User: What is the starting design, and how does it sit on its target?

The target, thiamine biosynthesis protein S from Rhodymeniophycidae: MKYNIVFVNGQAFNCYQSMCLKDLLIYLNFDTNLVAVEYNKEIINSSFFDAVILKSQDCIEVITIAGGG

The starting antibody Fv: VH: QVQLQESGPGLVAPSQSLSITCTVSGFSPTFYLDNWVRQPPGKGLEWLGMISNGDRLFYNSALKSRLSISKDNSKSQVFLKMNSLHTDDTARYYCARMTGDGRAYWGQGTTLTVSS VL: DIVLTQSPASLSASVGETVTITCRASGNLKNELAWYQQKQGKSPQLLVYSASNLADGVPSRFSGSGSGTQYSLKINSLQPEDFGSYYCQHYKNSRLTFGGGTKLEIK

In silico complex, binder last:
Amino acid sequence: MKYNIVFVNGQAFNCYQSMCLKDLLIYLNFDTNLVAVEYNKEIINSSFFDAVILKSQDCIEVITIAGGG
Amino acid sequence: QVQLQESGPGLVAPSQSLSITCTVSGFSPTFYLDNWVRQPPGKGLEWLGMISNGDRLFYNSALKSRLSISKDNSKSQVFLKMNSLHTDDTARYYCARMTGDGRAYWGQGTTLTVSS
Amino acid sequence: DIVLTQSPASLSASVGETVTITCRASGNLKNELAWYQQKQGKSPQLLVYSASNLADGVPSRFSGSGSGTQYSLKINSLQPEDFGSYYCQHYKNSRLTFGGGTKLEIK
Repeated sequence: MKYNIVFVNGQAFNCYQSMCLKDLLIYLNFDTNLVAVEYNKEIINSSFFDAVILKSQDCIEVITIAGGG
Repeated sequence: QVQLQESGPGLVAPSQSLSITCTVSGFSPTFYLDNWVRQPPGKGLEWLGMISNGDRLFYNSALKSRLSISKDNSKSQVFLKMNSLHTDDTARYYCARMTGDGRAYWGQGTTLTVSS
Repeated sequence: DIVLTQSPASLSASVGETVTITCRASGNLKNELAWYQQKQGKSPQLLVYSASNLADGVPSRFSGSGSGTQYSLKINSLQPEDFGSYYCQHYKNSRLTFGGGTKLEIK
């Protein structure tokens, strides 16, 4: 079975093909309502997490949002 | 700079189908959503649907049964198809590319008139 | 689907006045809301994204604010070129909905 390898906060993870960003964040136990995400150095609003299809070598930075509360 | 240009038939008879092409040029981000929006004369903006660079599709639920959005990456083109046209489908049709942070770039739009 | 209710539907104001247009959502947008200006016969032009971020080239007299279900566009010191239609738009849940628009007429 072939997997894509993506990086989340510098750590490598195997993802099934056509996995969306939202499913990866949930798998890693992030609350998708409480995070800010940079996808390959570009900000992705949480509304679009299910529209981002992961590819091998994607770099994802996830930061928990404290502001606004 | 992202630039978008719509191209369509201009005039179509009722009950026929519409095909509009959006040609996109310039630098593109690694994630984007290409949107179709229309505006009937004198009226507001109505979103029709969008396709992501990863081929995820989202449609206006009220129009979904008549809409098809597709793309050809080799030609940098996005397509809107709409079946069973009514005179109420007369509008200016826009394509727009949205970035992941919510910025958007719009074409000039193309007018479709549905009339016998 | 989240519904946007935009008010007022039309507004007349003089050059130099400050105006505020509001957009109320039927559900929490988490600041995923944009404001557009559309002059007659032209494409919509982005003014504000993410509720409060000015788009490139937009004059600082425009500002967006709000959170949750209530959002506003404020235009300080109106100029003659500010007349036209204004739309709020959300992109929550990979859906886009536009408000009904506000027509701003300058006296």

Advisor: Every structure and outcome here comes from a prediction model, with no assay behind it. Numbering is sequential along each chain.

The antibody mainly covers target residues E42 to I53. Heavy F31, L33 and M98 gather around target F48, while heavy S52, R56 and F58 meet the short helix at target D50 and A51. CDR-H3 pairs its backbone with target I43 and N45, and the light chain hydrogen-bonds along target N45 to S47.

User: What does heavy G100N/light Y91H do?

Advisor: Computed binding goes down. In CDR-H3, N100 adds side-chain bonds to the backbone of target I43 and N45. In CDR-L3, H91 still touches target F48 but loses tyrosine's bonds to N45 and S47, which may outweigh the gain.

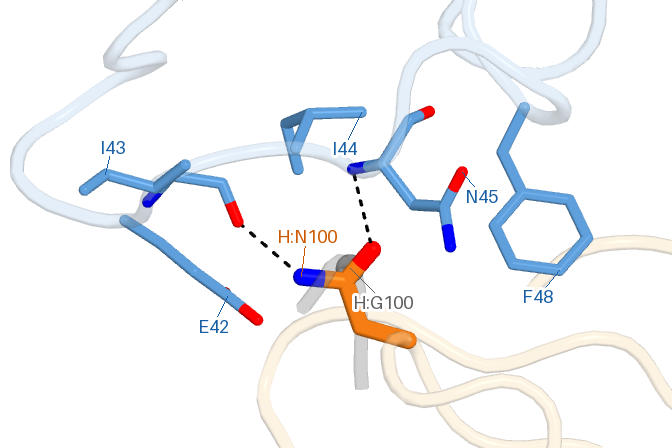
Heavy G100N near target E42 to N45 and F48, with the old side chain gray, the new one orange and target residues blue. The close-ups each come from a single predicted structure, whose polar contacts are dashed; the discussion ignores those that don't recur across predictions.

User: And heavy D101L/light S94Y?

Advisor: It is predicted to be severely damaging. Heavy D101 bonded to target I43 and N45, and light S94 to S47 and D50. The mutant cannot be placed reliably, so contacts cannot explain the loss.

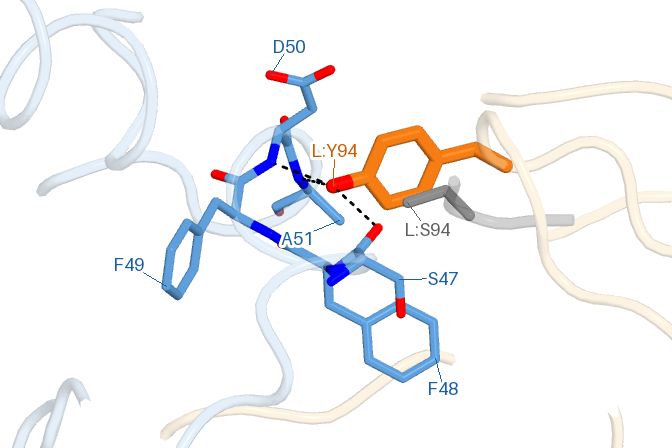
Light S94Y beside target S47 to A51.

User: How about heavy P29Y/G100H?

Advisor: This mutant is far inferior by the score. Y29 in CDR-H1 only grazes target E42, as proline did. H100 reaches target E42 and I43, but neighbouring heavy D101 loses its hold on I43, suggesting that the ring disturbs CDR-H3.

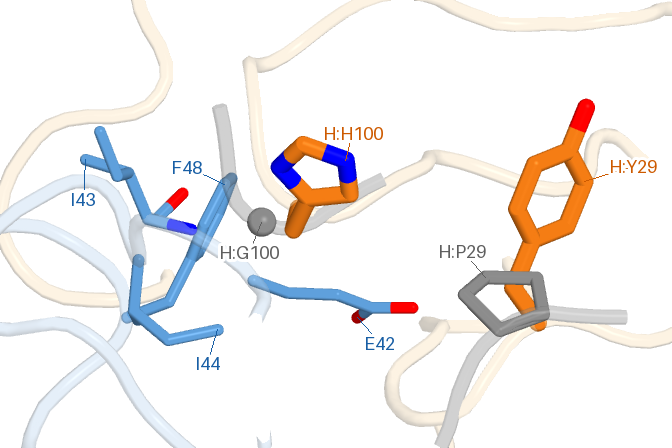
Heavy G100H and P29Y near target E42, I43, I44 and F48.

User: What about heavy G100N/light K92H?

Advisor: The pair is predicted to weaken binding. H92 in CDR-L3 turns a faint contact into a hydrogen bond with target S47. N100 trades glycine's backbone pairing with target N45 for side-chain bonds, and heavy D101 again leaves I43.

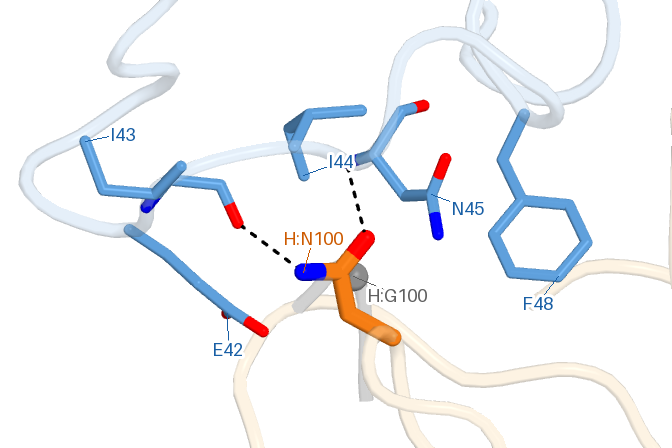
Heavy G100N alongside target E42 to N45 and F48.

User: What happens with light E32K/N93D?

Advisor: It is predicted to be tolerated, with little difference. K32 in CDR-L1 rests against target N45 but gives up glutamate's bonds to S46 and S47. The backbone bond to S47 passes from light 93 to light K92, perhaps compensating.

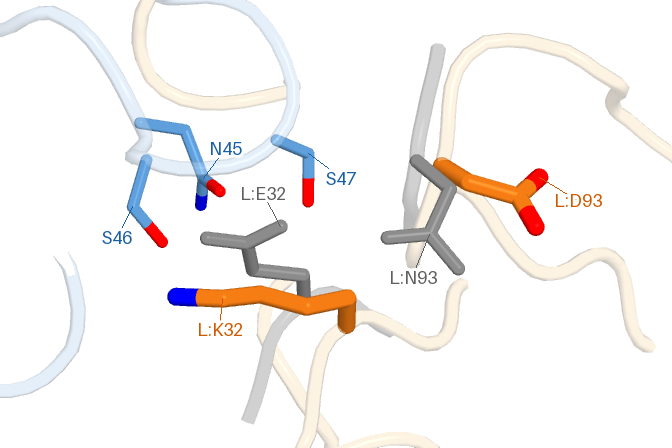
Light E32K and N93D by target N45, S46 and S47.

User: And light K30R/E32D/N93D?

Advisor: Computed binding goes up, making this the running best. R30 in CDR-L1 lies against target N33 and bonds to its backbone, where lysine hardly reached. The shorter D32 bonds to target N45 and S47, and D93 keeps the backbone bond to S47. The credit cannot be divided among them.

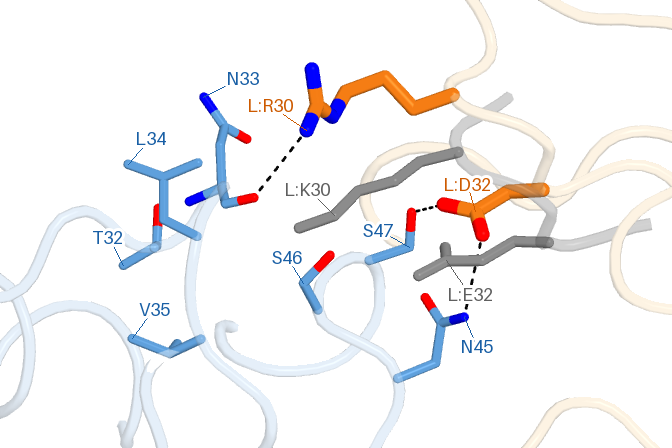
Light E32D and K30R with target T32 to V35 and N45 to S47.

User: From there, what does heavy L33M/G100P/light S50G do?

Advisor: It is inferior by the score. M33 meets target F48 as leucine did, and P100 keeps the N45 backbone bond while touching I44. Light G50 in CDR-L2 loses only a faint contact with target N45. These contacts offer no clear cause.

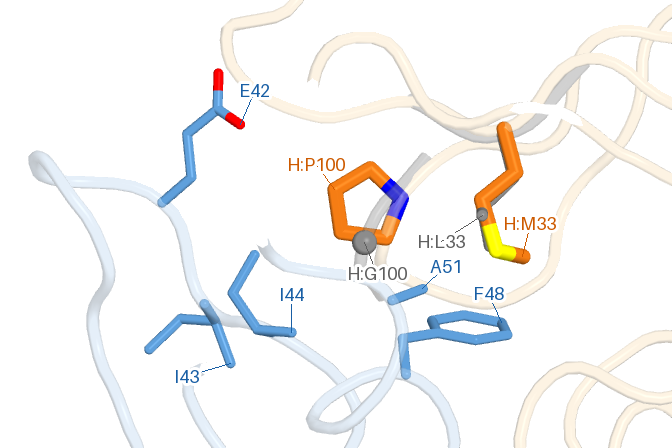
Heavy G100P and L33M near target E42 to I44, F48 and A51.

User: What about heavy G54V/F58L, both in CDR-H2?

Advisor: Computed binding falls sharply. V54 gains packing against target V52 and I53, but L58 loses the ring's contact with D50 and A51. Either that loss or strain from replacing a loop glycine could be responsible.

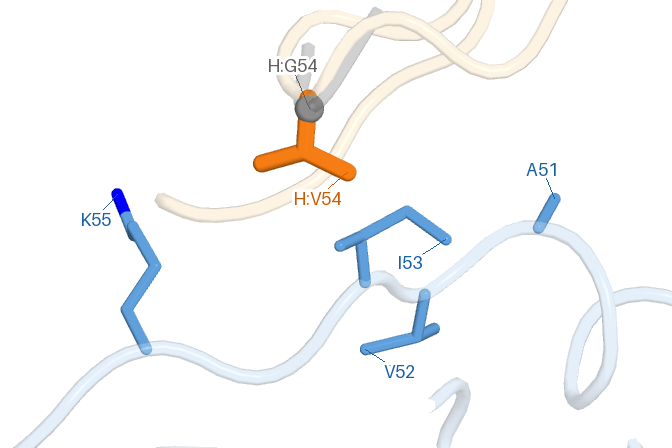
Heavy G54V beside target A51, V52, I53 and K55.

User: And heavy F58I/light S94Q?

Advisor: This is predicted to be damaging. Q94 still bonds to target S47 and D50 and adds packing on F48 and A51, but serine's backbone pairing with S47 goes. I58 falls away from the helix, and heavy S52 loses its bond to target A51.

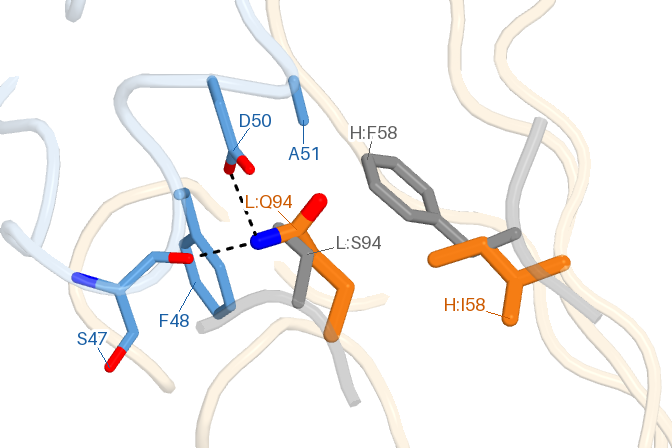
Light S94Q and heavy F58I around target S47, F48, D50 and A51.

User: How does heavy L33Y/F58L fare?

Advisor: It is predicted to weaken binding greatly. Y33 keeps leucine's contact with target F48, while L58 again leaves D50 and A51. Branched aliphatic side chains seem unable to reach the helix from there, though tyrosine's bulk may also matter.

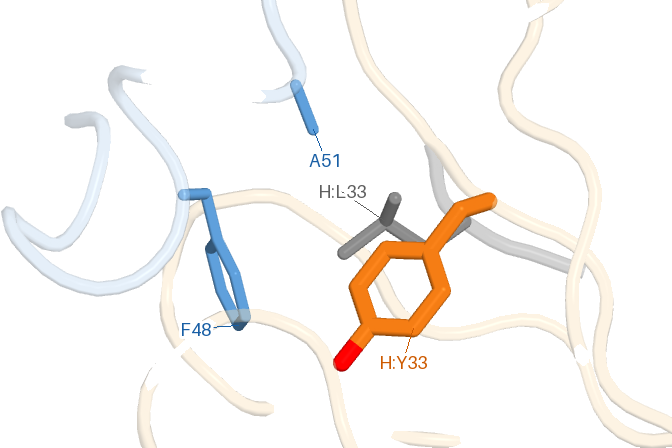
Heavy L33Y with target F48 and A51.

User: What of heavy S52L/G102N?

Advisor: Computed binding drops a long way. L52 still touches target A51 but has no hydroxyl to bond to its backbone. N102 in CDR-H3 loses glycine's slight contact with target F48. Heavy F31 and F58 also lose helix contacts, possibly through crowding.

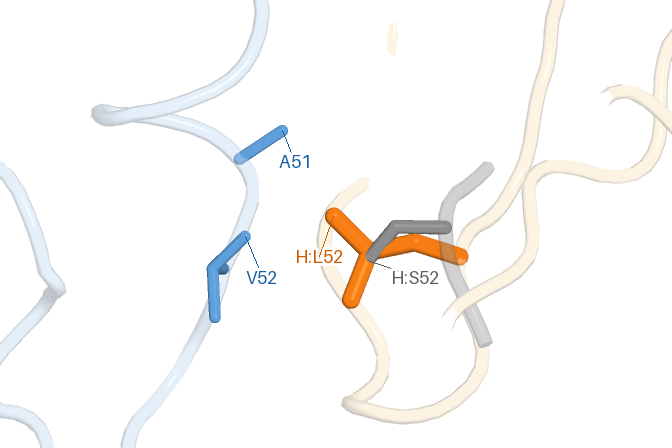
Heavy S52L next to target A51 and V52.

User: And heavy P29N/T99A?

Advisor: The score is essentially unchanged. N29 sits more closely against target E42, and A99 only brushes F48, as threonine did. Both positions appear peripheral.

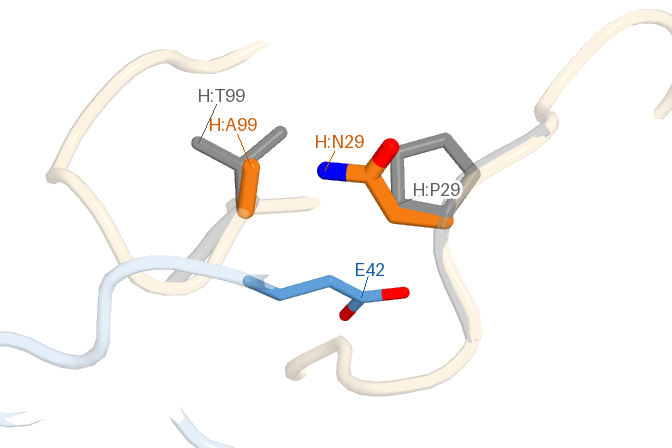
Heavy P29N and T99A with target E42.

User: What does heavy D101Q/light D32Y do?

Advisor: It is predicted to weaken binding. Q101 stays on target I43 and gains a backbone bond to N45. Y32 bonds to target S46 and replaces aspartate's bonds to N45 and S47 with packing. Light D93 and S94 lose backbone bonds to S47, so the ring may displace CDR-L3.

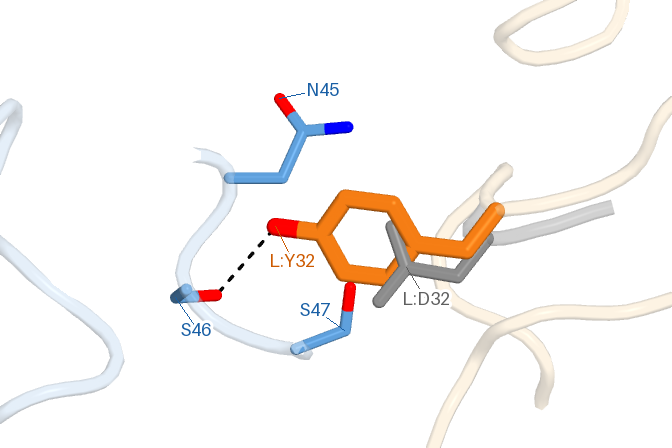
Light D32Y against target N45, S46 and S47.

User: How about heavy T30E/light R30K?

Advisor: It is predicted to be advantageous and becomes the running best. Threonine bonded only to target E42. The longer E30 keeps the backbone bond there, hydrogen-bonds to N40 and forms a salt bridge with K55, which plausibly outweighs the nearby negative charges of E42 and D58. Light K30, the original residue, keeps the bond to target N33 with less packing.

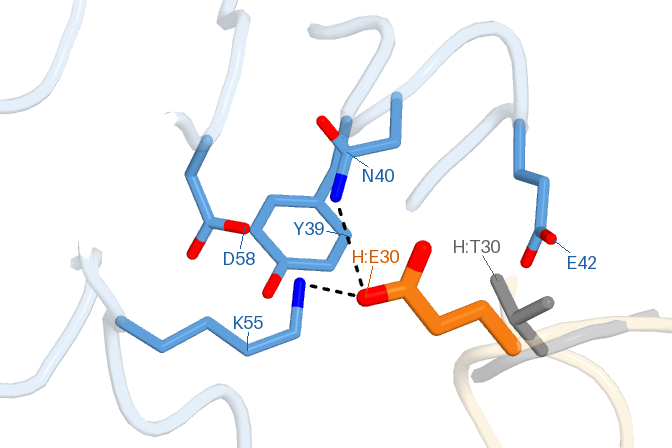
Heavy T30E among target Y39, N40, E42, K55 and D58.

User: Building on that, heavy P29G/S52T/light K30N?

Advisor: Computed binding goes down. G29 remains marginal to target E42. T52 touches target A51 but, despite its hydroxyl, loses serine's bond to that backbone. The shorter light N30 no longer reaches target N33. Either lost bond could matter.

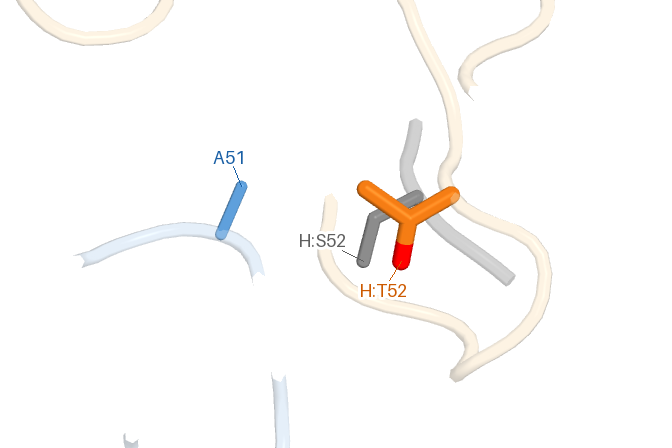
Heavy S52T beside target A51.

User: And heavy F58H/light Y91S?

Advisor: This mutant is superior by the score and becomes the running best. H58 replaces phenylalanine's packing with a hydrogen bond to target D50, a natural partner for its polar ring. S91 stays against target F48 and restores a backbone bond to S47. Light D93 now forms a salt bridge with target K22, perhaps because the smaller serine lets CDR-L3 settle differently.

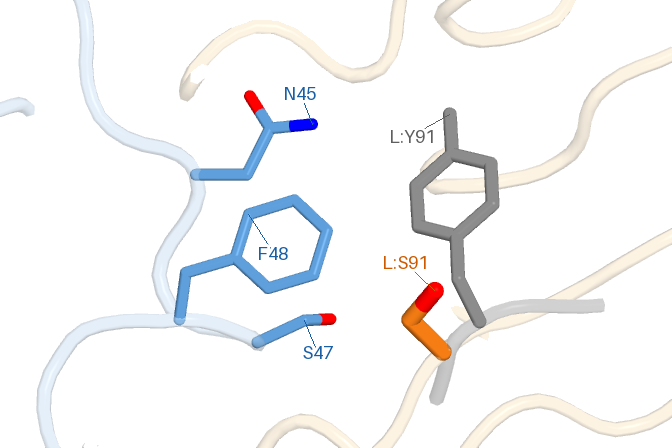
Light Y91S near target N45, S47 and F48.

User: Which design is best overall?

Advisor: That last mutant, which carries heavy T30E/F58H and light E32D/Y91S/N93D. Its modelled interface is confident, and its predicted binding is far better than the start's.

The final sequences: VH: QVQLQESGPGLVAPSQSLSITCTVSGFSPEFYLDNWVRQPPGKGLEWLGMISNGDRLHYNSALKSRLSISKDNSKSQVFLKMNSLHTDDTARYYCARMTGDGRAYWGQGTTLTVSS VL: DIVLTQSPASLSASVGETVTITCRASGNLKNDLAWYQQKQGKSPQLLVYSASNLADGVPSRFSGSGSGTQYSLKINSLQPEDFGSYYCQHSKDSRLTFGGGTKLEIK

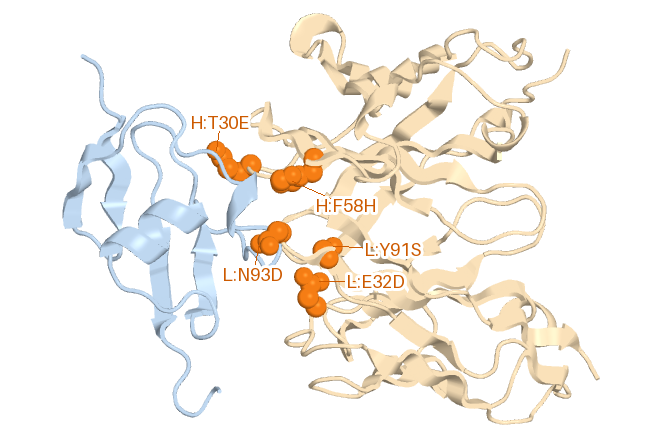
The whole final complex, with the target pale blue, the binder pale orange and side chains that differ from the start as orange spheres.

User: So what does this target want from a binder?

Advisor: The predictions favor a hydrophobic centre with polar partners around it, though changes always came in groups, so single-position preferences are inferences.

Heavy F31, L33 and M98 supply nonpolar packing around target F48. Heavy G100 and D101 pair by backbone with target N45 and I43. Target S47 takes bonds from a short acidic side chain at light 32 and from the backbone of light S91, D93 and S94.

At the helix, the predictions favor serine at heavy 52 and R56 for bonds to the target backbone, and a ring at heavy 58, with histidine able to bond to target D50. At the rim, they favor acids at heavy 30 and light 93, facing target K55 and K22, and a long basic side chain at light 30 to reach target N33.

They argue against replacing heavy G100 or S52, against leucine or isoleucine at heavy 58, and against larger residues at light 94. Added packing often accompanies weaker computed binding when existing contacts are lost along the way.